The target is a cyclic nucleotide-binding domain-containing protein from Chloroflexota.

Target sequence: MFLDNMSVDEPNHWLVTWAYGGETFEMLRSYAEEVRYPARATIFSEGDPSDAMYLIVEGMALVTHIDENGEERTLSIVTEGQSFGEVGLLLGQPRHATIAAGLDMRLLKITPAVLQQLEKDKPGLMLTVYKTLAQTLADQWMRGAPWATKSRKVG

Starting minibinder sequence: EDEDEDEDEEESIDEMMKLLRESLADLFAVIAENYEDRPEPDGDEDEEHEQFLRLFGRFLEIYEELEELEERRRRQ

Folding the sequences together gives this model.
């Protein structure tokens, strides 16, 4: 569903779109903690430890980066059904970008402990999750998405 | 004896799941390293493109094996 809405024109295409409202999403909701952020709140900052990934249930987030001149630049917008923070979590690296709430938000917070539990309880589901991530990356790579920045470590 | 087989399959599933996560992380790393402009596919060699395809193929191999193991576990 949301994978079909990805655009080659969007900056920062490594952000992954999940199938909102499907069986996978509902299972993740039953295991994950739901958290809320008011508009303009910072969810995490570039350089922070990666301790979770997030799926957007409601609202919109802004992916931003501080450039060489100290100016904040919006790289991308992340909306309902999309996730963020998975790259740093999966790679074991600090946050590669700042994420702020553009609107009041409801999120599913998915920690390594939650992922580990899902792999034990629902390995078939987690296979679907990982395949969806890989297929999204392959689609983005094969379409030659125009990543317009010079940042090689944006996460 | 059947419980021993089940435990062996669950250990294999856990190991394969770790390999799958690691292969996925490798795919993410290629994307992250080439985030500005993806090299244009011109000519017979595109090193980053070939690398991505090899990693994606490895991911699919791990995935298919793990899916088969998981299906066997569910049928038991």
């Amino acid at each position: 569903m949301f994978l079909d809405n990805m655009s080659v024109d969007e900056p920062n295409h490594w952000l992954v779109t999940w199938a909102y409202g499907g069986e996978t999403f509902e299972m993740l909701r039953s295991y994950a903690e739901e958290v809320r952020y008011p508009a303009r709140a910072t969810i995490f900052s570039e350089g922070d430890p990666s301790d979770a990934m997030y799926l957007i249930v409601e609202g919109m987030a802004l992916v931003t980066h501080i450039d060489e001149n100290g100016e904040e630049r919006t790289l991308s917008i992340v909306t309902e059904g999309q996730s963020f923070g998975e790259v740093g979590l999966l790679l074991g690296q600090p946050r590669h970008a700042t994420i702020a709430a553009g609107l009041d938000m409801r999120l599913l917070k998915i920690t390594p402990a939650v992922l580990q539990q899902l792999e034990k309880d629902k390995p078939g589901l987690m296979l679907t999750v990982y395949k969806t991530l890989a297929q999204t990356l392959a689609d983005q790579w094969m379409r030659g998405a125009p990543w317009a920045t010079k940042s090689r470590k944006v996460g | 004896e059947d419980e021993d087989e089940d435990e062996d399959e669950e250990e294999s599933i856990d190991e394969m799941m770790k390999l799958l996560r690691e292969s996925l992380a490798d795919l993410f790393a290629v994307i992250a390293e080439n985030y500005e402009d993806r090299p244009e596919p011109d000519g017979d060699e595109d090193e980053e493109h070939e690398q991505f395809l090899r990693l994606f193929g490895r991911f699919l191999e791990i995935y298919e094996e793990l899916e088969e193991l998981e299906e066997r576990r569910r049928r038991q």

All structures and binding outcomes here are computed predictions rather than measurements.

The first mutant is F28V/F56L. Binder Phe28, in helix 1, rests against target Val87, Leu90, Leu91 and Leu137, while Phe56, in helix 2, meets target Ala134 and Ala138. Predicted binding is sharply reduced, and the starting design remains the running best. No reliable complex is modelled, perhaps because the smaller side chains leave hydrophobic space unfilled.

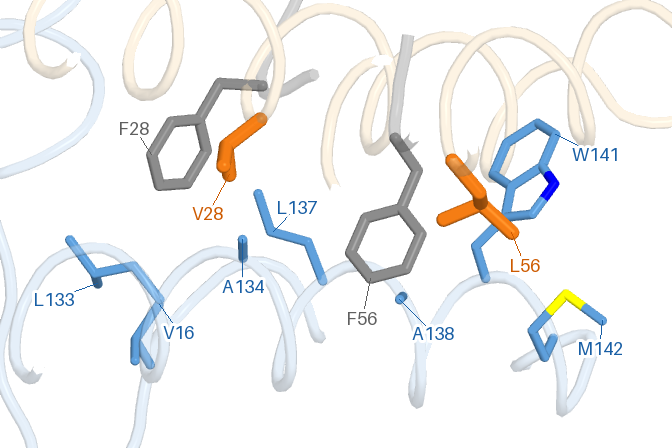
F28V/F56L overlaid on the earlier pose near Ala134, Leu137 and Ala138, with old side chains gray, new ones orange and target residues blue. Dashes in these pictures mark polar contacts in a single prediction; the description keeps to bonds found in a majority of the models.

A29K/L66Y changes an alanine that grazes target Leu91 and a helix 2 leucine lying against target Leu127. The pair is predicted to be very harmful. Lys29 finds no stable partner, while Tyr66 reaches target Pro123 and Leu127. The binder shifts and its Leu20 leaves target Tyr130, suggesting that added bulk disturbs the fit.

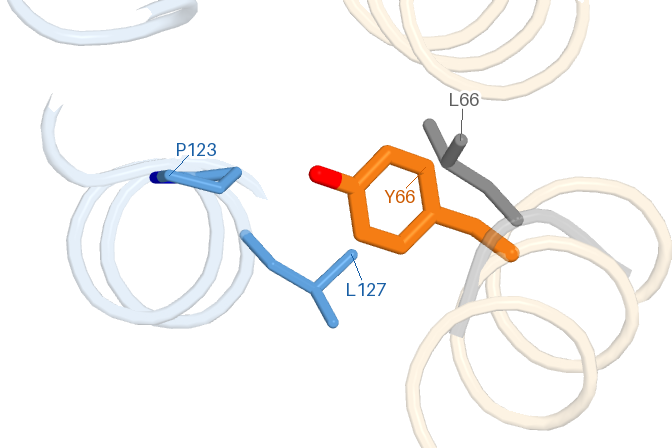
L66Y beside target Pro123 and Leu127.

In F52V/E70K, the original helix 2 residues contact target Ala138 and Trp141 (Phe52) and Pro123 and Leu127 (Glu70). The mutant ranks far lower and cannot be placed with confidence. Losing the ring beside the tryptophan is a plausible cause, though Lys70 may contribute.

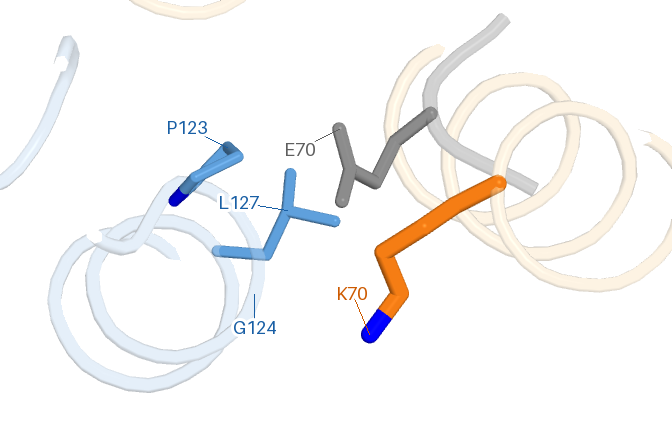
E70K near target Pro123, Gly124 and Leu127.

A32M/Y35L alters helix 1, where Ala32 touches target Trp14 and Tyr35 brushes target Trp14 and Trp147. It is expected to reduce affinity greatly. No dependable pose emerges, which such light original contacts do not explain.

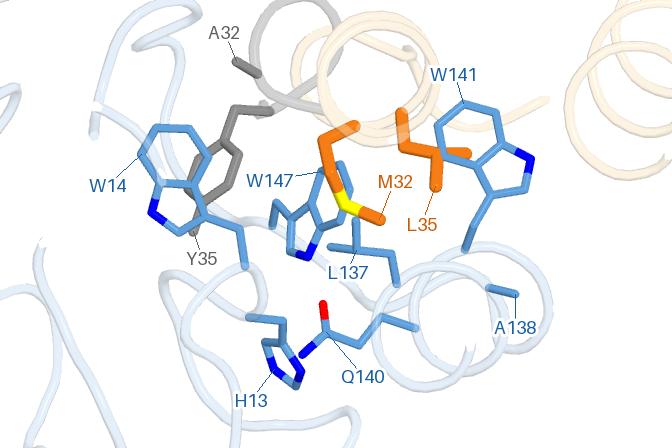
A32M/Y35L overlaid on the earlier pose near target His13, Trp14, Trp141 and Trp147.

A25L/L27F/A32M/E48S replaces Ala25, which skims target Leu90 and Leu91, and Leu27, which skims Ala134 and Leu137, along with Ala32 at target Trp14 and Glu48 at Trp141. Predicted binding is essentially unchanged, and the substitutions are not kept. In a shifted pose, Leu25 meets target Leu90, Phe27 covers Ala134, Leu137 and Ala138, Met32 reaches Val87, and Ser48 stays at Trp141. Lost packing by binder Arg21 and Val30 may offset these gains.

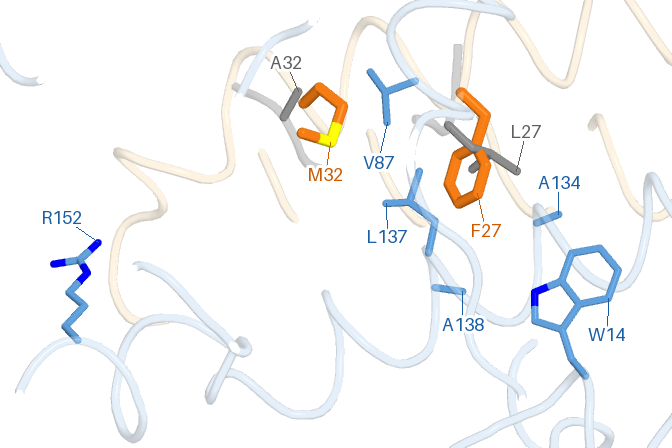
L27F and A32M near target Trp14, Val87, Ala134, Leu137 and Ala138.

Next is R21K/L24Y/F52M/F59Y. Arg21 forms a salt bridge with target Glu119 and lies on Tyr130, and Leu24 nestles among target Leu90, Tyr130, Leu133 and Ala134. Phe52 contacts target Ala138 and Trp141, and Phe59 spans Tyr130, Lys131 and Ala134. The mutant is predicted to bind far worse. It has no convincing pose; tyrosine may crowd the enclosed position 24, but no substitution can be singled out.

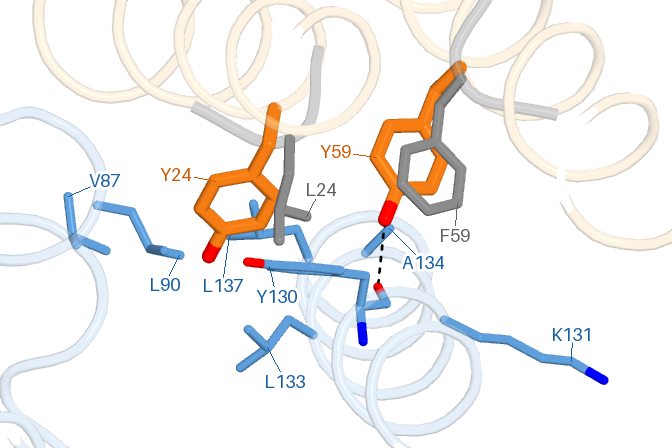
L24Y and F59Y near target Leu90, Tyr130, Lys131, Leu133 and Ala134.

R38K/H49N changes loop residue Arg38, which packs against target Trp141 and hydrogen-bonds to its backbone, and His49, which hydrogen-bonds to that tryptophan and touches target Met142. The pair is predicted to be harmless but is not retained. Lys38 loses steady contact, whereas Asn49 preserves its hydrogen bond, so the arginine's contacts seem dispensable.

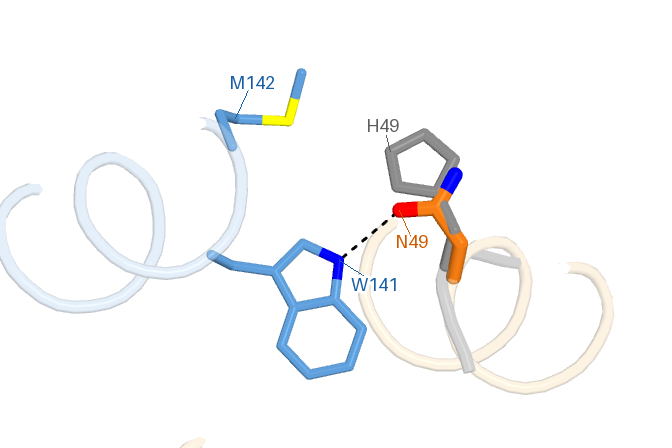
H49N beside target Trp141 and Met142.

In L27Y/L66I, the outgoing Leu27 lightly touches target Ala134 and Leu137, and Leu66 sits on target Leu127. The mutant ranks much lower. Yet Tyr27 adds packing and hydrogen bonds to the backbone of target Ala134 and Ala138, and Ile66 keeps its partner, although binder Val30 leaves Trp141. The contacts offer little explanation, but burying a hydroxyl or placing a β-branched residue in a helix could be costly.

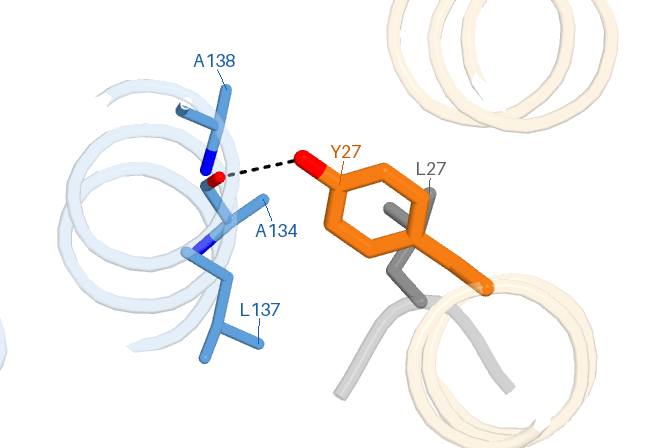
L27Y against target Ala134, Leu137 and Ala138.

L53M/E70V replaces a leucine at the edge of target Met142 and the glutamate lying on target Pro123 and Leu127. It is expected to enhance affinity and becomes the running best. Val70 keeps both partners, Met53 makes no persistent contact, and binder Tyr35 picks up target His13. Valine probably suits this nonpolar patch better than a charged side chain, although neither substitution is tested alone.

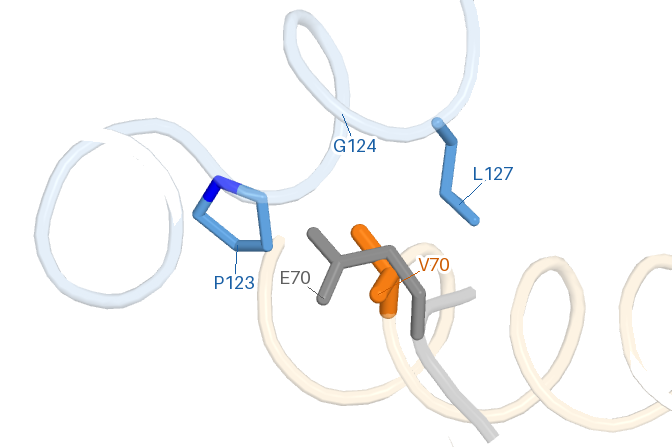
E70V beside target Pro123, Gly124 and Leu127.

R38Y/L66F is made on this new background, where Arg38 contacts target Trp141 and Ala145, and Leu66 contacts Leu127. Predicted binding is reduced. Tyr38 only grazes target Ser151, and Phe66 stays on Leu127. The pose moves and binder Val70 loses target Pro123, possibly displaced by the neighboring ring.

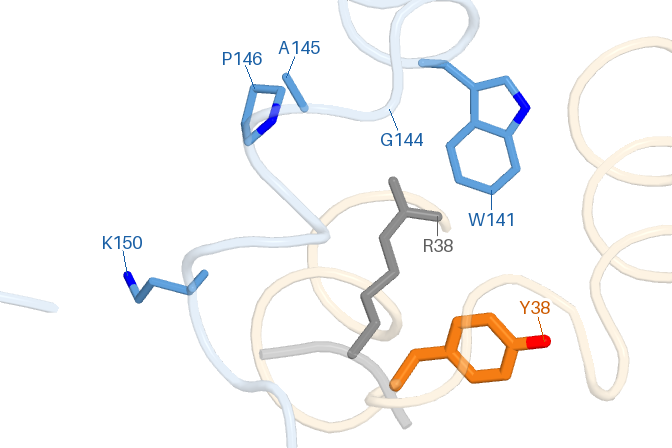
R38Y near target Trp141, Ala145 and Lys150.

L20P/A29Y/F56Y/L66S affects Leu20 at target Tyr130, Ala29 at the fringe of Leu91, Phe56 over Ala134 and Ala138, and Leu66 at Leu127. The combination is predicted to be severely harmful. The modelled placement is unreliable. Proline probably disrupts helix 1, and serine gives up a hydrophobic contact.

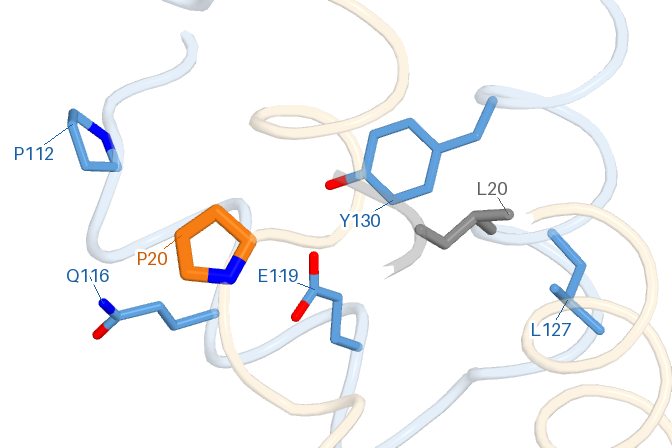
L20P overlaid on the earlier pose near target Glu119, Leu127 and Tyr130.

L24E/D46M exchanges the leucine enclosed by target Leu90, Tyr130, Leu133 and Ala134, together with an aspartate that has no regular partner. The mutant is predicted to bind much worse. No credible complex forms, most likely because glutamate brings a charge into a hydrophobic pocket.

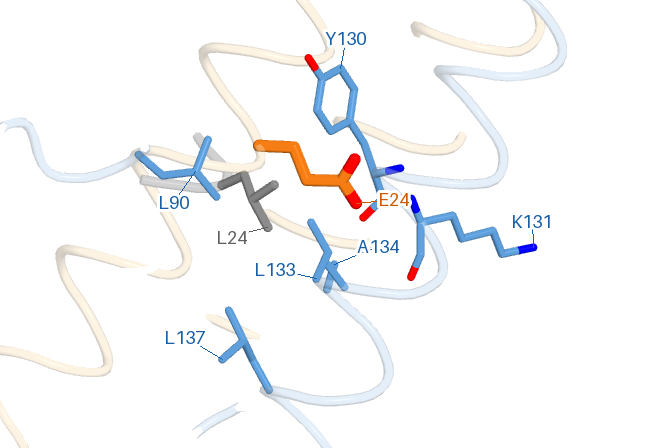
L24E overlaid on the earlier pose among target Leu90, Tyr130, Leu133 and Ala134.

In L20F/E36K/F59Q/E67D, Leu20 originally contacts target Tyr130, and Phe59 contacts Tyr130, Lys131 and Ala134. Glu36 brushes target His13 and Trp14, and Glu67 brushes Leu127. Predicted binding is greatly reduced, and the pose becomes uncertain. Reshaping the packing around Tyr130 from both binder helices may be responsible.

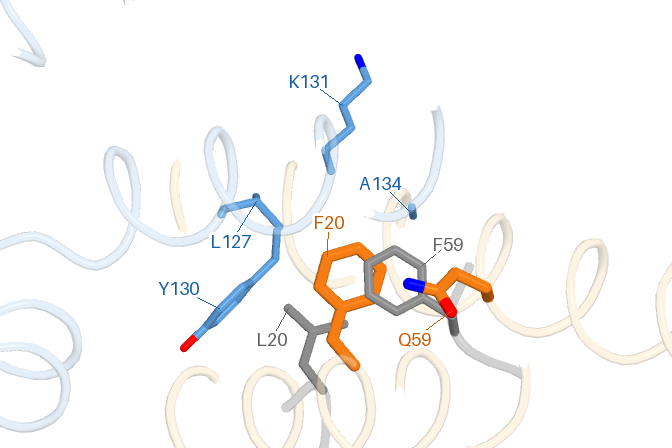
L20F and F59Q near target Leu127, Tyr130, Lys131 and Ala134.

A25I/Y35K/H49N/F56Y replaces Ala25, marginally touching target Leu90 and Leu91, and Tyr35, hydrogen-bonded to target His13. It also changes His49, now hydrogen-bonded to target Trp141 and Trp147 and touching Met142, and Phe56, over Ala134 and Ala138. The set is predicted to be helpful and is carried forward as the running best. Ile25 remains peripheral, Lys35 disengages, Asn49 keeps the Trp141 hydrogen bond, and Tyr56 covers the same alanines. Binder Phe28 gains target Glu86 and Leu133 while losing Val16, and Phe52 gains Leu137. Better seating of these rings may explain the result, with no single substitution credited.

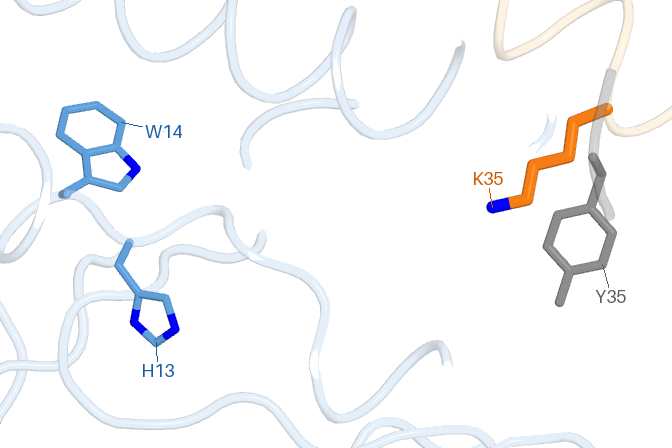
Y35K near target His13 and Trp14.

E48R/F59L/L60M/L66F alters helix 2, where Glu48 meets target Trp141, Phe59 spans Tyr130, Lys131 and Ala134, Leu60 meets Lys131, and Leu66 meets Leu127. It is expected to reduce affinity markedly. Arg48, Met60 and Phe66 keep their partners, but Leu59 retains only Ala134, and a shift pulls binder Val70 off target Pro123 and Leu127. A smaller residue at 59 and a larger one at 66 may together unseat the helix.

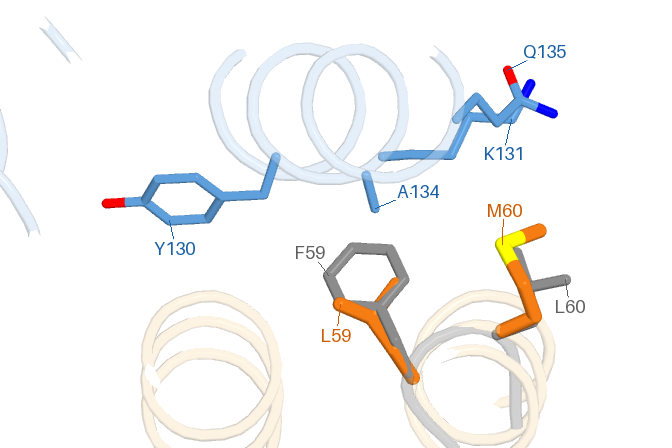
F59L and L60M near target Tyr130, Lys131, Ala134 and Gln135.

E45A/Y63W changes a glutamate without lasting target contact and a tyrosine lying along target Leu127 and Lys131. The mutant ranks about level and is not adopted. Trp63 keeps both contacts and hydrogen-bonds to the Leu127 backbone, while binder Phe52 loses target Leu137. Either aromatic side chain appears to fit.

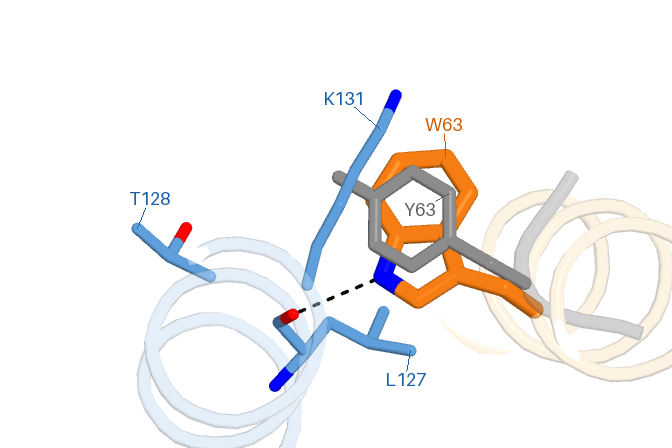
Y63W beside target Leu127, Thr128 and Lys131.

The best design overall is A25I/Y35K/H49N/L53M/F56Y/E70V, which ranks higher than the start and has a confidently predicted interface.

Final sequence: EDEDEDEDEEESIDEMMKLLRESLIDLFAVIAENKEDRPEPDGDEDEENEQFMRLYGRFLEIYEELEELVERRRRQ

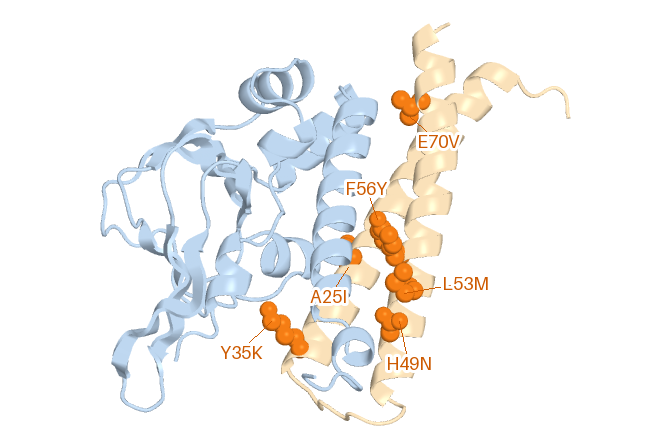
The final complex, with the target pale blue, the binder pale orange and side chains that differ from the start as orange spheres.

The predictions favor two binder helices presenting a largely hydrophobic face along target Pro123 to Met142. On helix 1, they favor Leu24 and Phe28 in the patch formed by target Leu90, Leu133, Leu137 and their neighbors, with Met17 and Leu20 against target Tyr130 and Arg21 paired with target Glu119. On helix 2, they favor phenylalanine at 52 and 59, an aromatic ring at 56 and 63, leucine at 66 and a small nonpolar residue such as valine at 70. Histidine or asparagine at 49 supplies a hydrogen bond to target Trp141.

Because substitutions always come in groups, the cautions are inferences. The predictions disfavor charge or extra bulk at binder position 24, smaller side chains at 28, 52 or 59, and proline within helix 1. Every mutant that replaces Leu20, Ala29 or Leu66 also ranks lower. Extra contacts or hydrogen bonds alone do not reliably improve predicted binding, and preserving the central hydrophobic fit appears to matter more.